# A nanobody at the surface of a DUF4258 protein

The starting design was a nanobody (VHH) set against a DUF4258 domain-containing protein from Gemmataceae.

Target sequence: MAQFLWIDWNQAKLAMHHLSTDEVEFAWEHRRDVAEWDEPEPGVESYGRVPNGRWVKIIWRHNGLGDEDLVFVITAYHVPVPPGRINH

Starting nanobody: QVQLQESGGGLVQAGGSLRLSCAASGRTDSINIMGWFRQAPGKEREFVAAIILNNGKTYDADSVKGRFAISRDNAKNTVYLQMNSLKPEDTAVYYCAAKAIYPDGDSVTDEVYWGQGTQVTVSS

Numbering runs sequentially along each chain, not by an antibody scheme. Every structure and binding outcome here was computed, not measured.

The binder surrounded the target's loop residue L65 with I33 from CDR1, framework F37 and F47, and A97 and V112 from CDR3. CDR2 lay against the target's Q3, W6, E68 and L70. CDR3 also stretched across the target's helical W9 and K13 and its strand residues R61 and F72. Each mutant was made from the running best, initially this design, and compared with it.

## CDR3 and the target's L65 loop

The first mutant combined P103→L, G105→Y and V112→T in CDR3. P103 had rested on the target's W9, G105 had grazed it, and V112 had packed against target L65. The predictions left this binder holding the target far less tightly. No reliable pose emerged. Replacing proline and glycine may have reshaped the loop, but the three effects could not be separated.

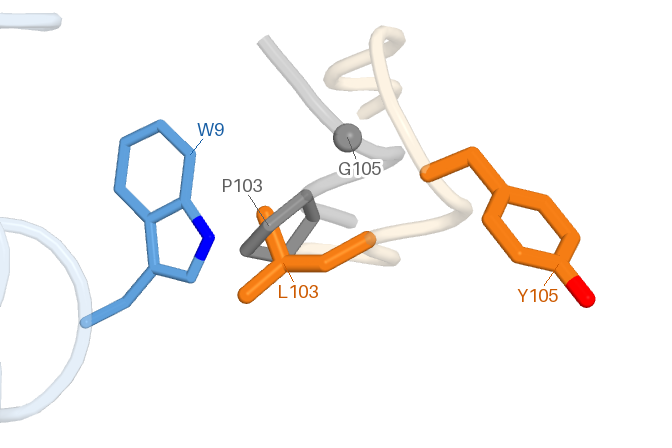
P103→L and G105→Y near target W9, with old side chains gray, new ones orange and target residues blue. Each close-up shows one of several predicted models, with close polar atoms joined by dashes; the text counts only contacts that most of the models share.

Next came G35→L in CDR1 and S107→R in CDR3, where the old residues had only brushed the target's L65 and W9, respectively. For this mutant, predicted binding strength shrank. L35 reached target L65 and R107 met target P40, but the binder's I33 and F47 both lost L65. The added leucine may have crowded an already occupied space.

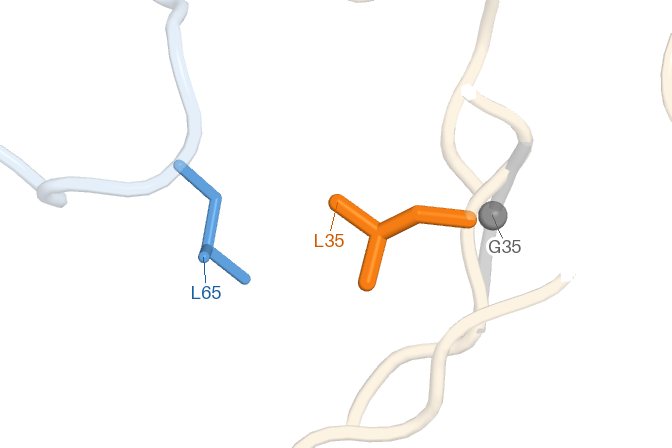
G35→L beside target L65, with the old binder laid onto the new pose.

A97→V and T109→V were paired in CDR3. A97 had packed on the target's L65, while T109 had skimmed its E41 and R61. Within the binder, these changes did not appreciably alter predicted affinity. Both valines kept their predecessors' contacts. Binder K99 gained target L65 as F47 and V112 lost it, suggesting that packing was merely redistributed.

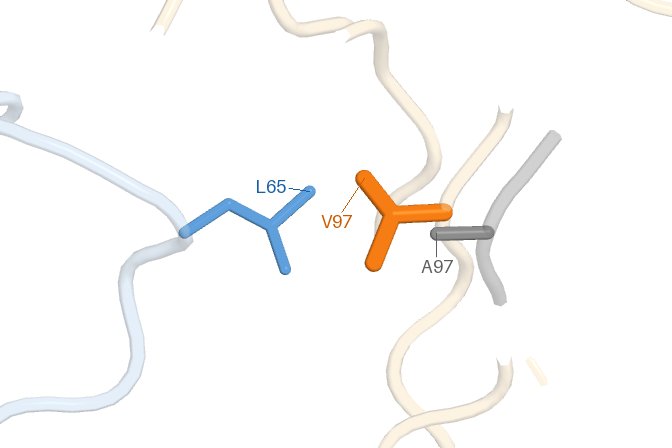
A97→V beside target L65.

S107→T was tried alone, at a serine that scarcely met the target's W9. Once it was adopted, the modelled binder bound about as before. Threonine made no lasting target contact, so its extra methyl group apparently had little to act on.

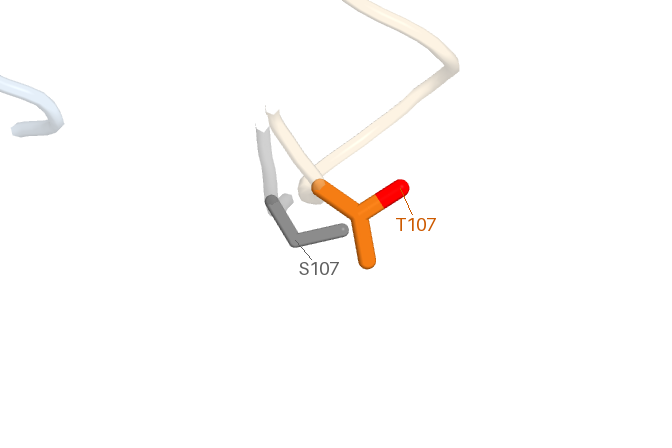
S107→T, with no target residue close enough to be drawn.

I33→F and I101→L replaced isoleucines that had packed on the target's L65 and L70, and on its F72, respectively. With both included, the binder was predicted to underperform the running best. F33 added target L5 and L101 added target I7. However, binder N54 lost its hydrogen bond to the target's W6 backbone, F47 and I52 lost their original packing, and K99 approached the similarly charged target R61. The new shapes may have displaced useful contacts nearby.

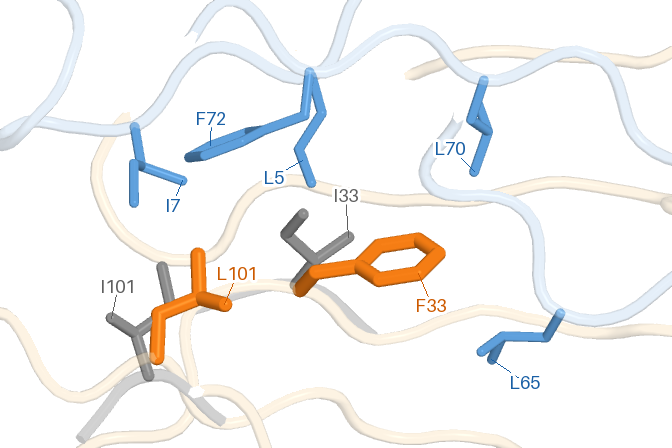
I33→F and I101→L among target L5, I7, L65, L70 and F72, with the old binder laid onto the new pose.

D106→G removed a CDR3 side chain that had formed a salt bridge with the target's K13. Binding was expected to stay level with the running best. Glycine had no steady target contact, so the bridge seemed dispensable, perhaps because water competes well for charged groups at an interface's edge.

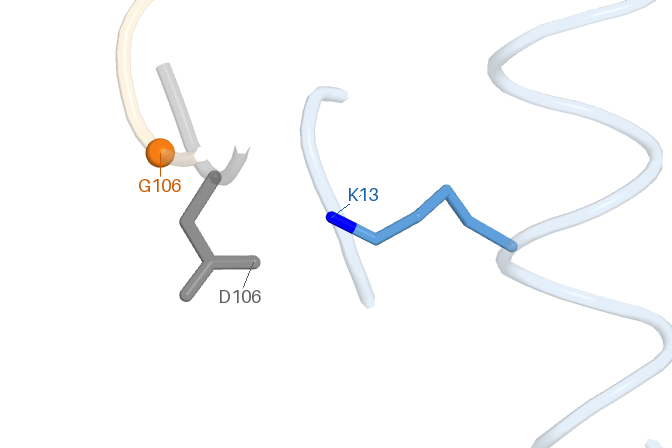
D106→G near target K13.

## CDR3 along the target's R61–G64 stretch

K99→S shortened a CDR3 lysine that had lain against the target's N63 and hydrogen-bonded to its G64 backbone. This substitution was predicted to leave the binder binding much less tightly. No dependable pose was found. Serine was probably too short to reach the target's loop, and since nothing else changed, the result marked position 99 as important.

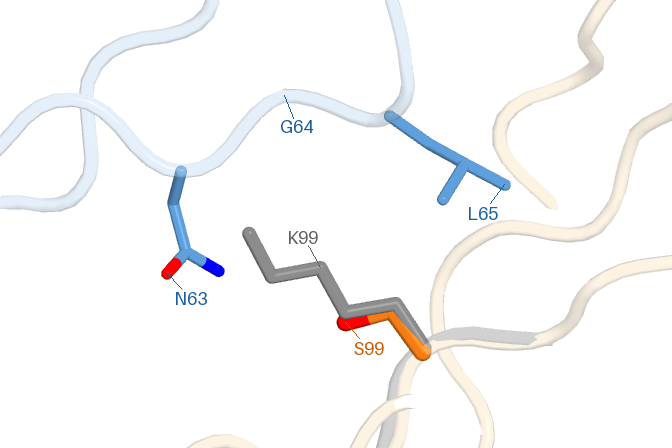
K99→S near target N63, G64 and L65, with the mutant laid onto the earlier design's pose.

T109→Y put a large ring where threonine had lightly touched the target's E41 and R61. For this mutant, computed binding strength persisted. Tyrosine packed against target E41, but covering a flexible, charged side chain probably offered little net benefit.

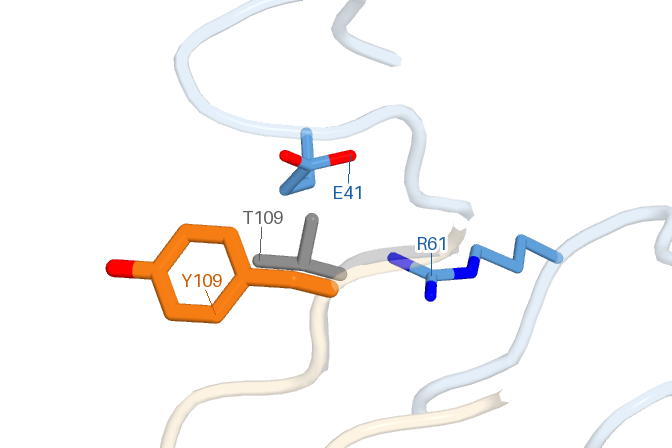
T109→Y beside target E41 and R61.

K99→R and P103→D altered both the lysine at the target's N63 and G64 and the proline on its W9. Together they decreased the binder's predicted affinity. R99 kept the lysine's contacts and added a hydrogen bond to target N63, while D103 packed on and hydrogen-bonded to target W9. Yet binder D106 lost its salt bridge, and V108 its backbone bond to target R61. Aspartate may have unsettled the loop, although the pairing left that unproven.

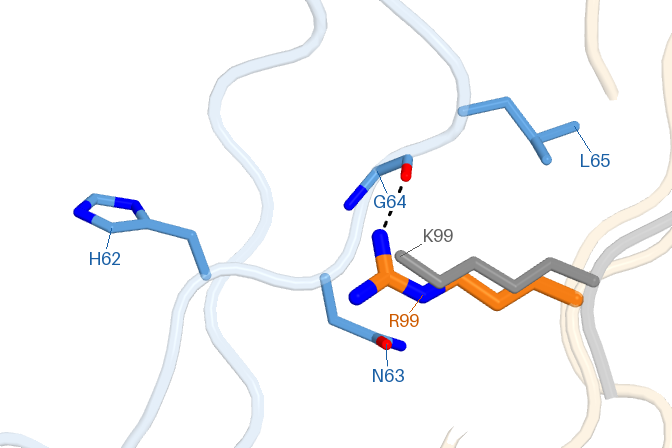
K99→R beside target H62, N63, G64 and L65.

I52→M, K99→F and S107→K came together. I52 had packed on the target's L70, K99 had held its N63 and G64, and S107 had grazed its W9. With these adopted, the binder was predicted to bind far more loosely. It had no convincing pose. Phenylalanine cannot donate lysine's side-chain hydrogen bond, a plausible cause given the serine result, but the other substitutions could have contributed.

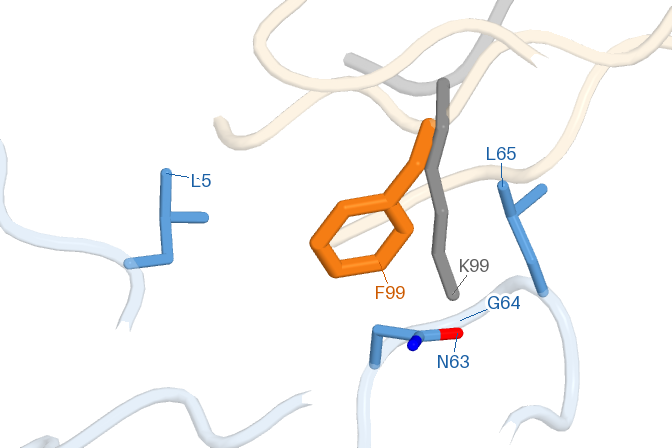
K99→F near target L5, N63, G64 and L65.

## CDR2 and the target's W9 patch

K57→Y in CDR2 accompanied P103→V in CDR3. The old residues had rested on the target's Q3 and W9, respectively. With this pair included, the binder was predicted to outbind the running best, and it took over that role. Both new residues kept the same partners, while binder Y59 left target Q3 and gained a hydrogen bond to the target's L65 backbone. A flat ring on glutamine and a branched hydrophobe on tryptophan may have fitted better, though neither could be credited alone.

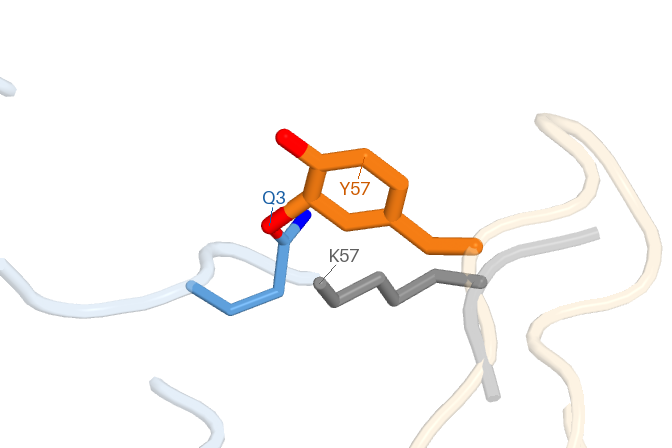
K57→Y beside target Q3.

V108→F enlarged a CDR3 residue that had packed on the target's W9, R61 and F72 and made a backbone hydrogen bond to R61. Binding was expected to increase, and this mutant became the running best. F108 kept that packing and extended it to target I74. The backbone bond disappeared, as did binder D106's salt bridge, so fuller coverage of this largely hydrophobic patch probably outweighed them.

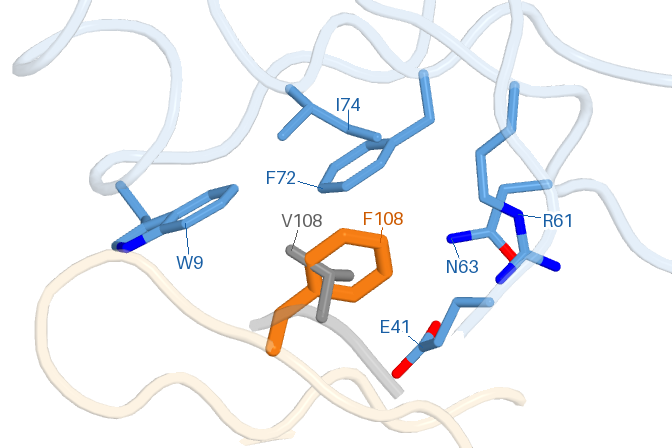
V108→F among target W9, E41, R61, N63, F72 and I74.

N32→Y in CDR1 was combined with the reversions Y57→K and V103→P. In the running best, these positions had touched the target's I7, Q3 and W9, respectively. The mutant was predicted to bind less tightly. Y32 packed on target L5, N63 and L70 and hydrogen-bonded to N63, and the restored residues kept their partners, but binder I33 and F47 lost contacts. Undoing the earlier pair may have caused the decline, leaving the tyrosine's own effect uncertain.

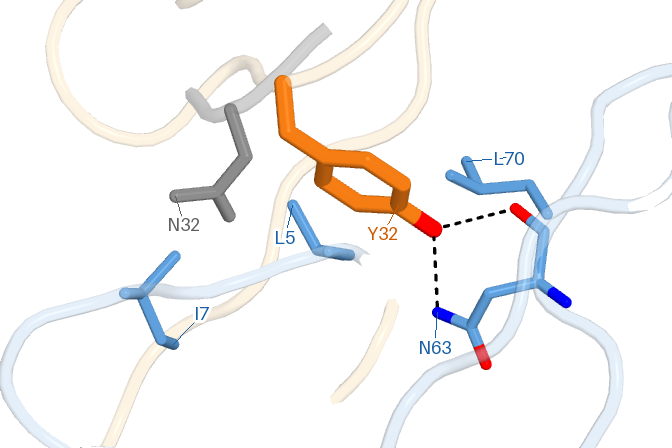
N32→Y among target L5, I7, N63 and L70.

Y102→L changed a CDR3 residue with no steady target contact. For this mutant, predicted binding strength fell. Leucine made no steady contact either, though binder V112 lost target L65. The contacts did not clearly explain the result; the tyrosine may have supported the loop's shape.

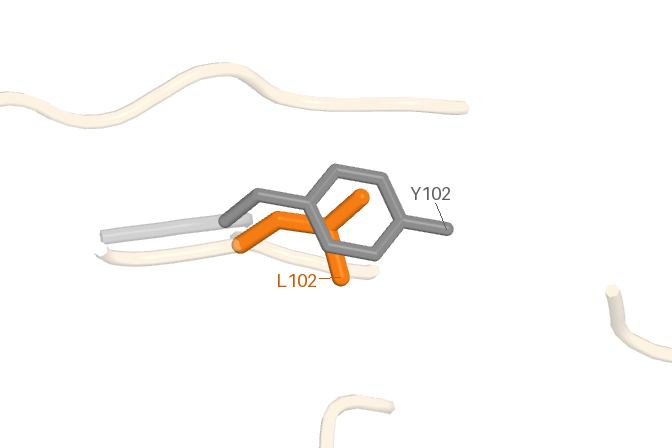
Y102→L, with no target residue near enough to be drawn.

N54→D, Y57→E and F108→L were introduced together. N54 had hydrogen-bonded to the target's W6 backbone, Y57 had rested on its Q3, and F108 had covered the patch around its W9. These changes sharply decreased predicted affinity. No trustworthy pose remained. New negative charges near the target's E68 and D69, or the loss of aromatic packing, could have been responsible.

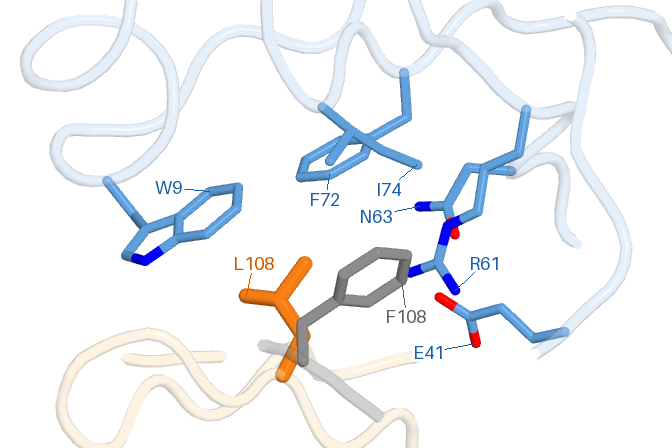
F108→L near target W9, E41, R61, N63, F72 and I74.

A50→L and Y57→H both lay in CDR2, where alanine had just reached the target's L65 and tyrosine had packed on its Q3. Once they were adopted, the modelled binder bound more loosely. L50 packed on target E68 and H57 hydrogen-bonded to target Q3, but binder F47 and Y59 lost their hold on target L65. The new contacts apparently did not make up for the weakened grip on that loop.

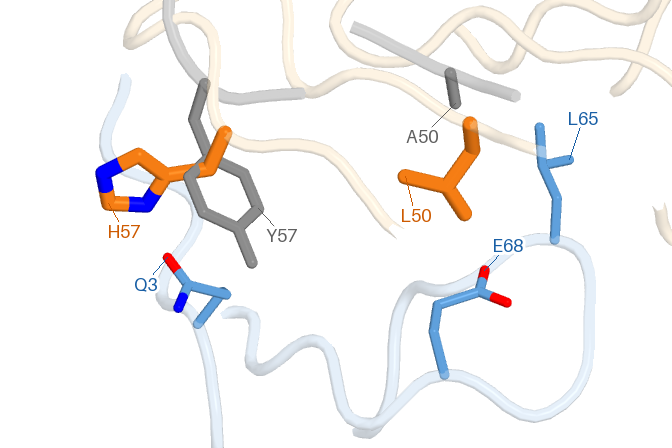
A50→L and Y57→H near target Q3, L65 and E68.

## The base of CDR3

T109→K and V112→I changed a threonine then lacking steady target contact and a valine that had packed on the target's L65. With both included, the binder was predicted to fall far short of the running best. K109 found no stable partner, and I112 only grazed target L65. These modest differences did not explain so large a drop, although lysine's charge may have been unwelcome near target R61.

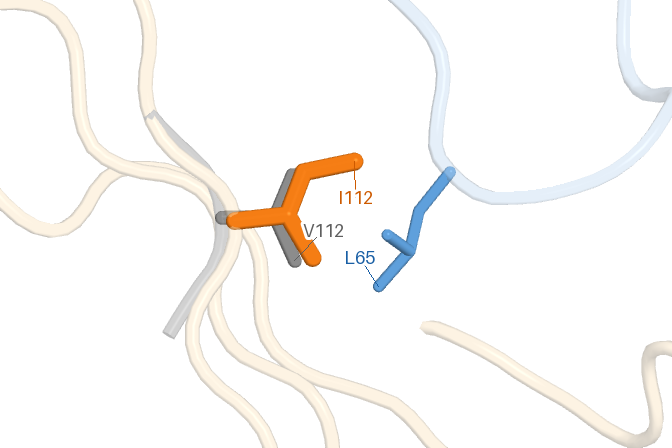
V112→I beside target L65.

A97→G, K99→R and V112→R were combined. A97 and V112 had packed on the target's L65, while K99, by then close to target R61, had hydrogen-bonded to its N63 and G64. Binding was expected to increase, making this mutant the running best. G97 only brushed target L65, but R99 packed on target N63, and both arginines hydrogen-bonded to the target's G64 backbone. Binder F47 shifted to target E68, joined by A50. Gripping the loop's backbone may have repaid the lost packing. K99→R had also appeared in a mutant predicted to bind less well, so the gain could be assigned only to the combination.

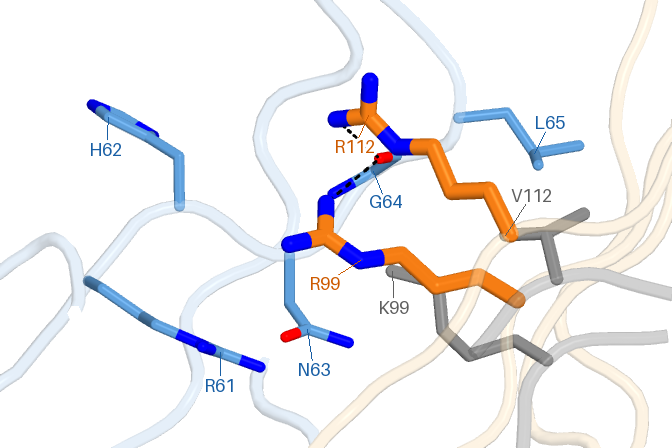
K99→R and V112→R near target R61, H62, N63, G64 and L65.

## The complete interface

That mutant was the overall best, carrying K57→Y, A97→G, K99→R, P103→V, V108→F and V112→R. It had a confidently modelled interface and was predicted to bind far better than the starting design.

Final nanobody: QVQLQESGGGLVQAGGSLRLSCAASGRTDSINIMGWFRQAPGKEREFVAAIILNNGYTYDADSVKGRFAISRDNAKNTVYLQMNSLKPEDTAVYYCGARAIYVDGDSFTDERYWGQGTQVTVSS

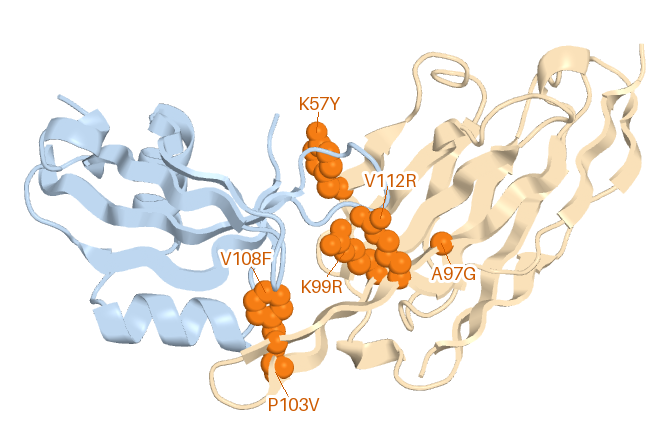
The whole final complex, with the target pale blue, the binder pale orange and side chains that differ from the start as orange spheres.

## What this target wants

The predictions favored an aromatic side chain at binder position 108, covering the target's W9, R61, F72 and I74, and a long hydrogen-bond donor, lysine or arginine, at 99 to reach its G64 backbone. These had the clearest support from single substitutions. Tyrosine at 57 on target Q3 and valine at 103 on target W9 were favored as a pair, and arginine at 112 in company with G97 and R99.

Around the target's L65, L70 and F72, the predictions favored keeping the binder's I33, F37, I52 and I101, with small residues at 35 and 50, although the evidence came from retained contacts and combined substitutions. Binder Y102 was worth keeping despite its lack of steady contact, whereas positions 106, 107 and 109 tolerated some changes without benefit.

The predictions argued against shortening position 99 and, less conclusively, against crowding the target's L65, adding acidic residues at binder positions 54, 57 or 103, or adding positive charge at 107 or 109. Extra contacts often came at the expense of existing ones, so the favored designs filled the W9 patch while keeping hold of the target's N63–L65 loop.